A leucine sits on a helix of the bacterial transcriptional regulator MraZ, offering a greasy side chain among a lysine and two arginines. This is the site faced by a 77-residue helical minibinder. All the structures and binding outcomes described here are computed, not measured.

Target sequence: MAVGFAGTYHQKVDGKGRVSVPLKMRRVIEAGDPDWDTEKGGTVHLVFGSHLKGYVQGYTVAQFARLEERILSLKESNPMRDRMQRMILGKSTPLDVDKSGRTILPKEIREKLGVDDAGMDLRYVGLGDRFEVWPAPDYVERVEVEDEAWLAEQGEGFNLLAALAED

Starting binder: SFEQYLANLSDEEVEKQAEQMKDVLKNQGLSKDEFKELFAEAKKLLKAGKYEEAKEYVNDLKQIYDLYKASQDEDLQ

Backbone model:
């Protein structure tokens, strides 16, 4: 049974981009990587396209392969296909993750997150078929505030889980 | 070796370390009890000579110690 990314975690990246993937997310990355080696580690894929404003998305090897398959299965006449190829597949990079979860964020990812020589506090958020990495204060200001506003627009007695039964 | 260190650490010392590392554990979504459970599984497998089965637990513990070491280098506030 495949286990997806879940939960919210705090990590710190230094000015050279050195950071650990949260332990529970490393386990998901490991489970989703057919070539994971318990001595050498494996791979995580990060997406940093312009559609992501100041954050990045991460995928296991298996999750990224499924995403790629879905994009490439779009009809060639679908105008979104080329767009997704450039913004998702073209703006992606594999990263090495060692057996203890350590990785180095490359320049493109550091620039996307705004990491400078002082480093940064990051928020890692599991969303099932992917995770996201945000500057920690930006996640609070942009995501949590927006979710609160959306909840305020729902009627009295709103039950979030009831939507699963309605499709 | 790290494996020998883990296998020989007393239950009292594991409890002490769980308390010392509680903030690091919390940041990783782990309780002190989960840390102790990881440790107990690692010790059991290592003492039984089941080194391949122990590797994932050993890697989990190694990551926790690495994160704790990094937090000590930054002057925790």
């Amino acid at each position: 049974m495949a286990v997806g990314f879940a939960g919210t975690y705090h990590q710190k990246v230094d000015g050279k981009g050195r950071v650990s993937v949260p332990l529970k997310m490393r386990r998901v990355i490991e489970a989703g990587d057919p070539d994971w080696d318990t001595e050498k580690g494996g791979t995580v894929h990060l997406v940093f396209g312009s559609h992501l404003k100041g954050y990045v998305q991460g995928y296991t090897v298996a999750q990224f392969a499924r995403l790629e398959e879905r994009i490439l299965s779009l009809k060639e006449s679908n105008p979104m296909r080329d767009r997704m190829q450039r913004m998702i597949l073209g703006k992606s990079t594999p990263l090495d993750v060692d057996k203890s979860g350590r990785t180095i964020l490359p320049k493109e990812i550091r620039e996307k997150l705004g990491v400078d020589d002082a480093g940064m506090d990051l928020r890692y958020v599991g969303l099932g078929d992917r995770f996201e990495v945000w500057p920690a204060p930006d996640y609070v200001e942009r995501v949590e505030v927006e979710d609160e506003a959306w909840l305020a627009e729902q009627g009295e007695g709103f039950n979030l889980l009831a939507a699963l039964a309605e499709d | 070796s790290f494996e020998q260190y883990l296998a020989n650490l007393s239950d009292e010392e594991v409890e002490k370390q769980a308390e010392q590392m509680k903030d690091v554990l919390k940041n990783q979504g782990l309780s002190k009890d989960e840390f102790k459970e990881l440790f107990a599984e690692a010790k059991k497998l290592l003492k039984a000579g089941k080194y391949e089965e122990a590797k994932e637990y050993v890697n989990d513990l190694k990551q926790i110690y690495d994160l704790y070491k990094a937090s000590q280098d930054e002057d925790l506030q």

The leucine is target L23, and its charged neighbours are K24, R26 and R27. From the binder's fourth helix, D60, Q63 and I64 rest against the leucine, while D60 also pairs with both arginines. Binder Q28, G29, L30 and E34, running from the second helix into the third, meet the target around Q11, L23 and K24.

## Variant 1: L67G

With L67G, predicted affinity increases. Binder L67, in the fourth helix, only grazes target Q11 and S20, and glycine makes no lasting contact. Elsewhere, binder N27 gains a hydrogen bond to the target H10 backbone, and binder Q28 gains packing against target L23 and a backbone bond with K24, though binder L30 leaves that lysine. Removing bulk may let the second helix settle better. This becomes the running best.

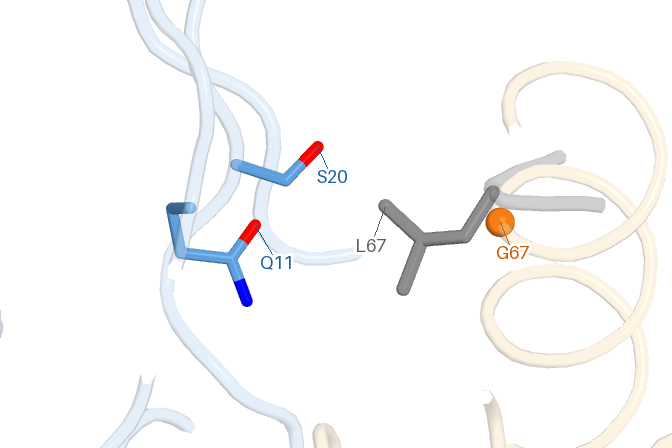
L67G near target Q11 and S20, with the old side chain in gray, the new residue in orange and target residues in blue. Here and below, any dashes link polar atoms that lie close in one sampled model; the text follows the consensus of the predictions, so the two can differ.

## Variant 2: N27V

The N27V variant is predicted to bind more weakly than the running best. Binder N27 lies against target H10 and hydrogen bonds to its backbone. Valine has no polar side-chain group and merely brushes target Y9, H10, Q11 and P22, which probably explains the loss.

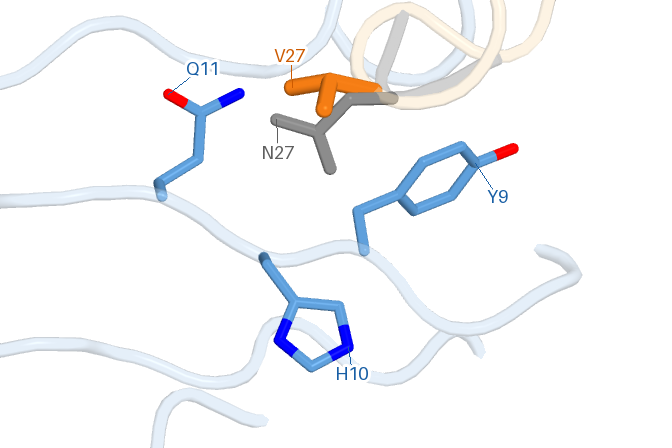
N27V beside target Y9, H10 and Q11.

## Variant 3: Q63T

Predicted affinity decreases sharply with Q63T. Binder Q63 hydrogen bonds to target R26 and the backbones of V21 and S100. Threonine keeps two of these bonds but misses V21, perhaps for lack of reach. The binder also shifts, pulling its N27 and N28 out of their hydrogen bonds with target H10 and L23.

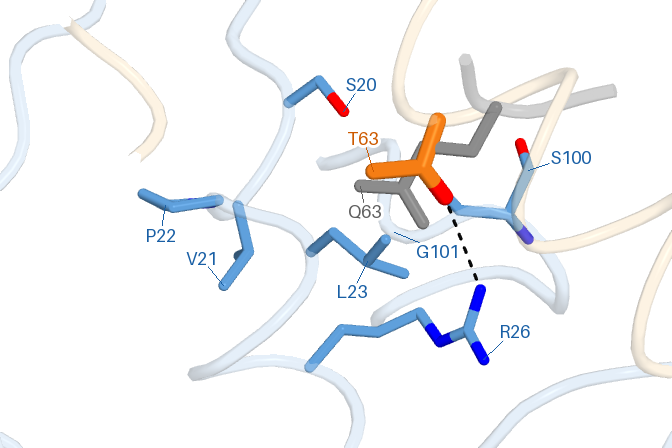
Q63T among target V21, L23, R26 and S100.

## Variant 4: Q28N

Q28N increases predicted affinity. At the end of the binder's second helix, either amide nestles against target L23 and hydrogen bonds to its backbone, while the main chain bonds with target K24. What is new is a backbone hydrogen bond from binder N27 to target Q11, so the shorter side chain may draw this segment closer. Q28N joins L67G in the running best.

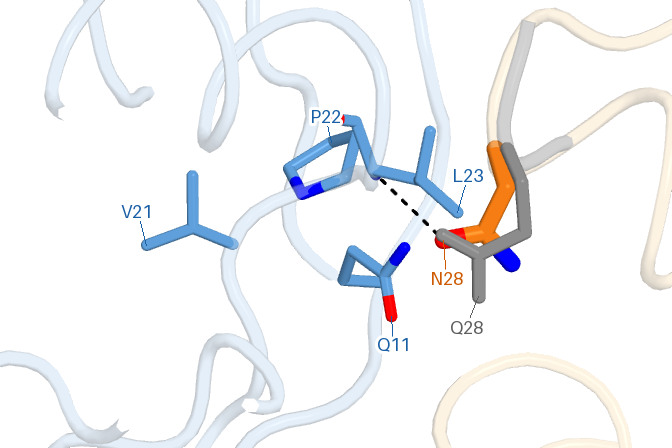
Q28N with target Q11, V21, P22 and L23.

## Variant 5: D60K+Q63E

D60K+Q63E is predicted to bind far more weakly, and no reliable bound arrangement emerges. Lysine puts a positive charge where binder D60 paired with target R26 and R27. Glutamate removes the amide that lets binder Q63 donate hydrogen bonds to the target backbone. Either change could be responsible.

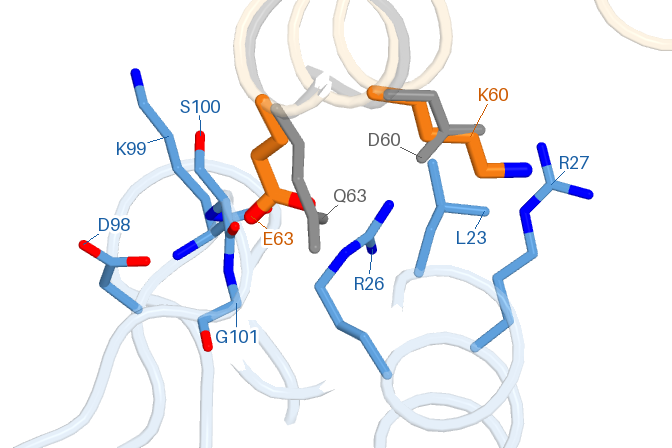
D60K+Q63E laid onto the earlier design's pose, near target L23, R26, R27 and S100.

## Variant 6: N28M+D60V

For N28M+D60V, predicted affinity decreases steeply, leaving the binder's placement uncertain. Methionine cannot reproduce binder N28's side-chain hydrogen bond to the target L23 backbone, and valine cannot form binder D60's salt bridges. Both positions touch the target leucine, but hydrophobicity alone seems a poor substitute for at least one of these polar groups.

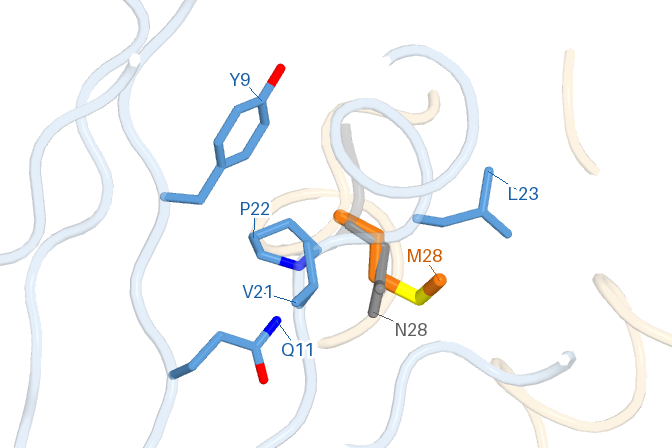
N28M overlaid on the earlier pose, beside target Q11, P22 and L23.

## Variant 7: K55A

K55A leaves predicted affinity about the same. Binder K55, in the fourth helix, forms a salt bridge with target E39, whereas alanine has no persistent partner. The bridge apparently contributes little, as is common for charge pairs exposed to water. The running best keeps its lysine.

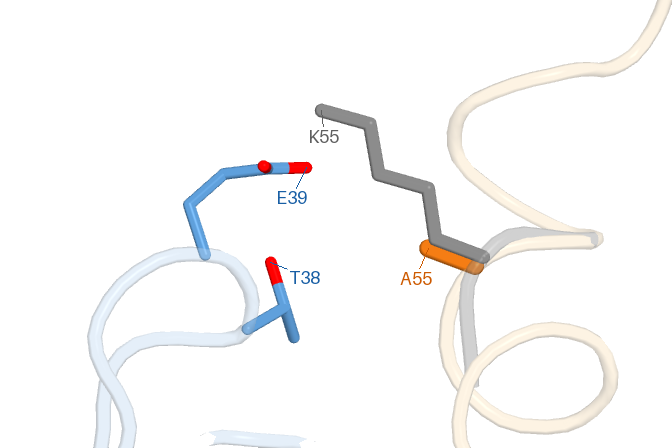
K55A opposite target T38 and E39.

## Variant 8: N28F+D66Q

Much weaker binding is predicted for N28F+D66Q, with no convincing docked structure. A phenyl ring may crowd the spot where the binder's small N28 meets target L23, while glutamine removes the charge that paired binder D66 with target R102. The two effects cannot be separated here.

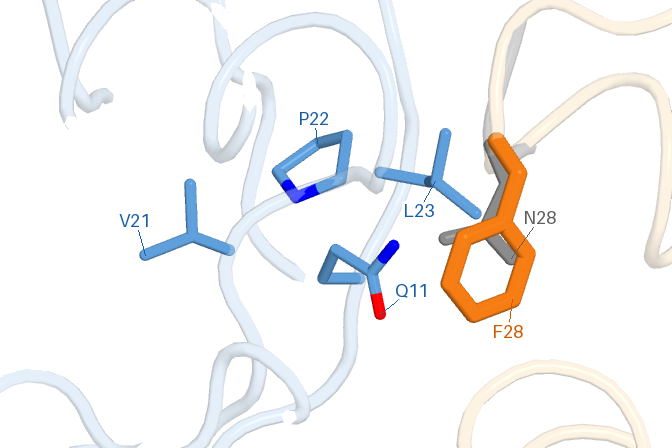
N28F superimposed on the earlier pose, with target Q11, V21, P22 and L23.

## Variant 9: K26R+L30F

K26R+L30F brings a large decrease in predicted affinity. Binder position 26 only skims target Y9 with either side chain. In the binder's loop, F30 retains the leucine's contact with target L23 and adds K24, while binder N27 stops packing against target H10. These modest changes do not explain so large a drop.

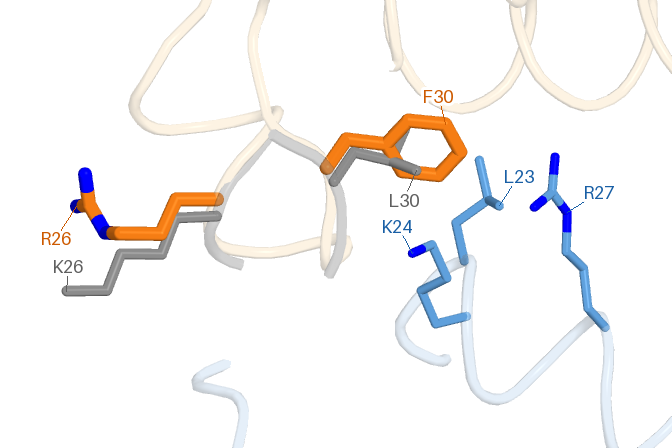
K26R+L30F with target L23, K24 and R27.

## Variant 10: L38I+F39A

L38I+F39A is predicted to bind more tightly. Both sit in the binder's third helix: before and after, position 38 scarcely reaches target R27 and position 39 has no stable target contact. In the fourth helix, binder K55 now rests on target T38, and binder E56 gains a salt bridge with target R26. Repacking within the binder may be the cause, though neither mutation can be credited alone. Both are carried forward.

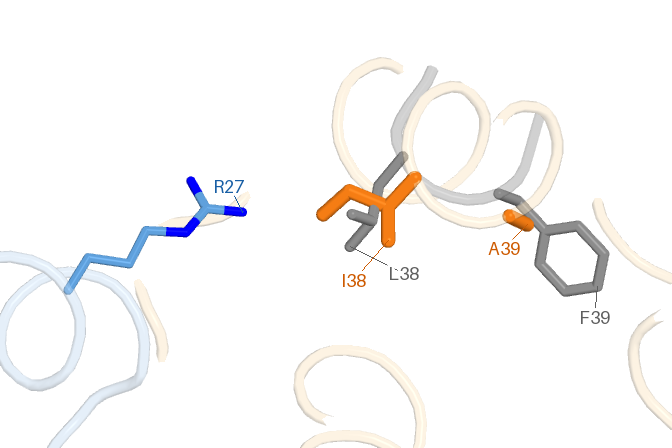
L38I+F39A near target R27.

## Variant 11: G29E+K55L

Predicted affinity decreases greatly with G29E+K55L. Binder E29 keeps glycine's backbone bond to target K24 and adds contact with target Y9, but binder N27 and N28 lose their backbone bonds to target Q11 and K24. Binder L55 still touches target T38 but gives up E39, and binder E56 slips off that threonine. Since K55A was tolerated, suspicion falls on the loop, which may need glycine's flexibility.

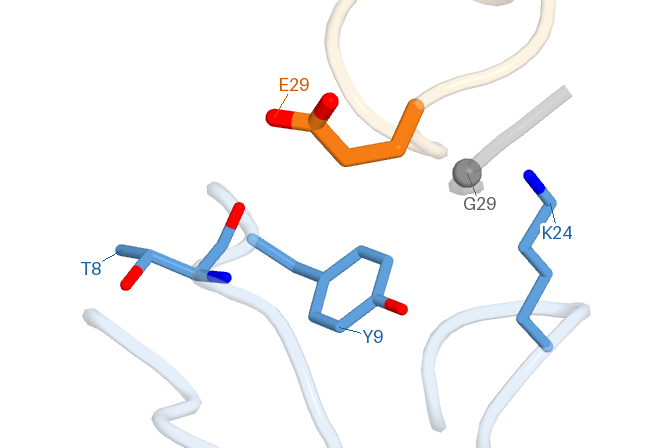
G29E beside target T8, Y9 and K24.

## Variant 12: E34Y+E56A

The E34Y+E56A variant is predicted to bind much more weakly and has no dependable position on the target. Two salt bridges are removed together: binder E34 with target K24, and binder E56 with target R26. Any relief from taking an acid away from target E30 appears insufficient to compensate.

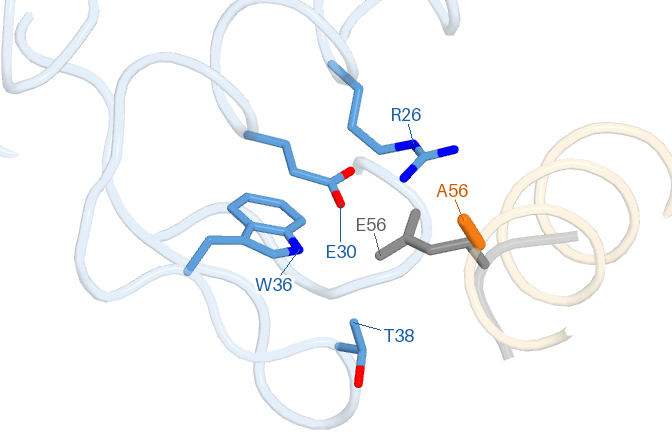
E56A among target R26, E30, W36 and T38.

## Variant 13: L30R

L30R sharply decreases predicted affinity, and the complex can no longer be modelled with confidence. Binder L30 makes a hydrophobic contact with target L23. Arginine probably spoils that fit while bringing positive charge close to target K24 and R27.

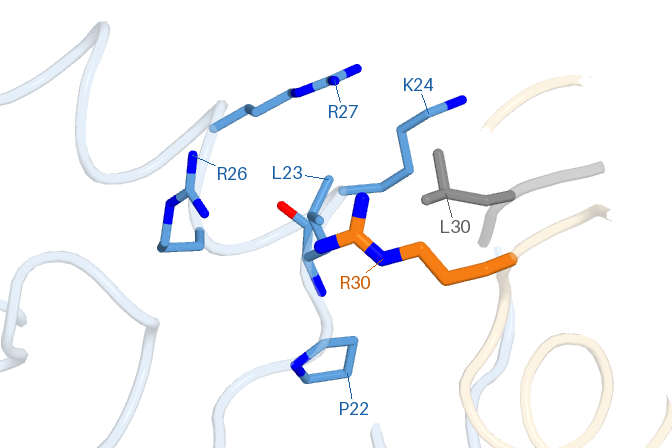
L30R placed on the earlier pose, near target L23, K24 and R27.

## Variant 14: N59W

With N59W, the binder is predicted to bind far more weakly, without a clear binding mode. Binder N59, in the fourth helix, hydrogen bonds to the target T38 backbone and leans on target K99. Tryptophan is likely too bulky to sit between these two loop residues.

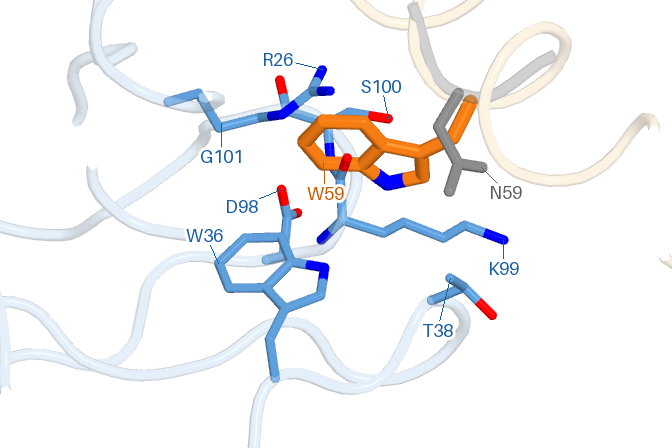
N59W laid onto the earlier pose, with target W36, T38 and K99.

## Variant 15: Q63E+D66N

Predicted affinity decreases markedly for Q63E+D66N, and no trustworthy complex results. Shape and net charge hardly change, but binder position 63 loses its ability to donate a hydrogen bond to the target V21 backbone, and binder position 66 loses the charge facing target R102. Where the acid and amide sit seems to matter, although neither mutation is tested alone.

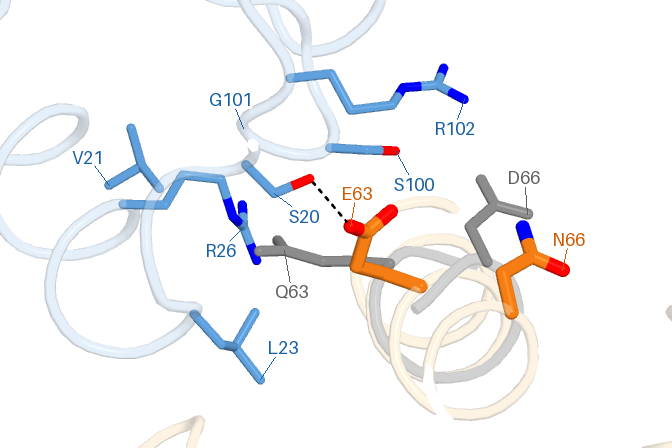
Q63E+D66N with target V21, R26, S100 and R102.

## Variant 16: N27H+D60S

N27H+D60S is predicted to bind much more weakly, with its placement unresolved. Histidine may disturb the fit of binder N27 against target H10 and Q11. Serine cannot replace binder D60's salt bridges with target R26 and R27, another plausible cause.

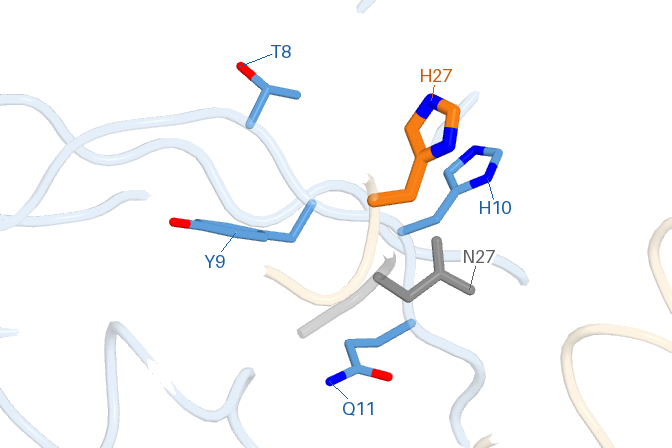
N27H overlaid on the earlier pose, beside target Y9, H10 and Q11.

## The final design

The overall best carries Q28N+L38I+F39A+L67G and is predicted to bind far more tightly than the starting binder, with a confidently modelled interface.

Final sequence: SFEQYLANLSDEEVEKQAEQMKDVLKNNGLSKDEFKEIAAEAKKLLKAGKYEEAKEYVNDLKQIYDGYKASQDEDLQ

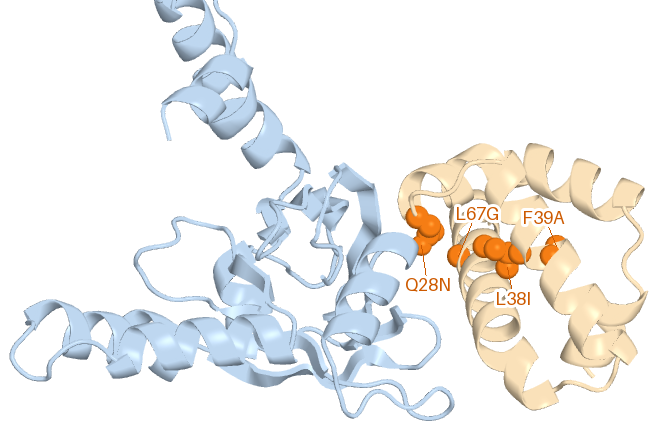
The final complex, with the target in pale blue, the binder in pale orange and the side chains that differ from the start as orange spheres.

## What MraZ wants from a binder

The predictions favor covering target L23 with binder N28, L30, D60, Q63 and I64, and meeting the surrounding positive charges with acids. Binder E34 pairs with target K24, binder E56 and D60 with target R26, binder D60 also with target R27, and binder D66 with target R102. Every variant that removes one of these acids fares much worse, though each also carries a second mutation.

They also favor amides sized to reach the target backbone: asparagine at binder positions 27, 28 and 59, and the longer glutamine at 63. Glycine seems to suit binder position 29, while the charge at 55 appears dispensable. Away from the main contacts, binder G67 and the I38 and A39 pair are preferred, probably because they help other residues settle.

The changes to avoid, on these predictions, are adding positive charge near the target's basic helix, stripping away the acids that face it, and replacing the backbone-binding amides with bulky or branched side chains.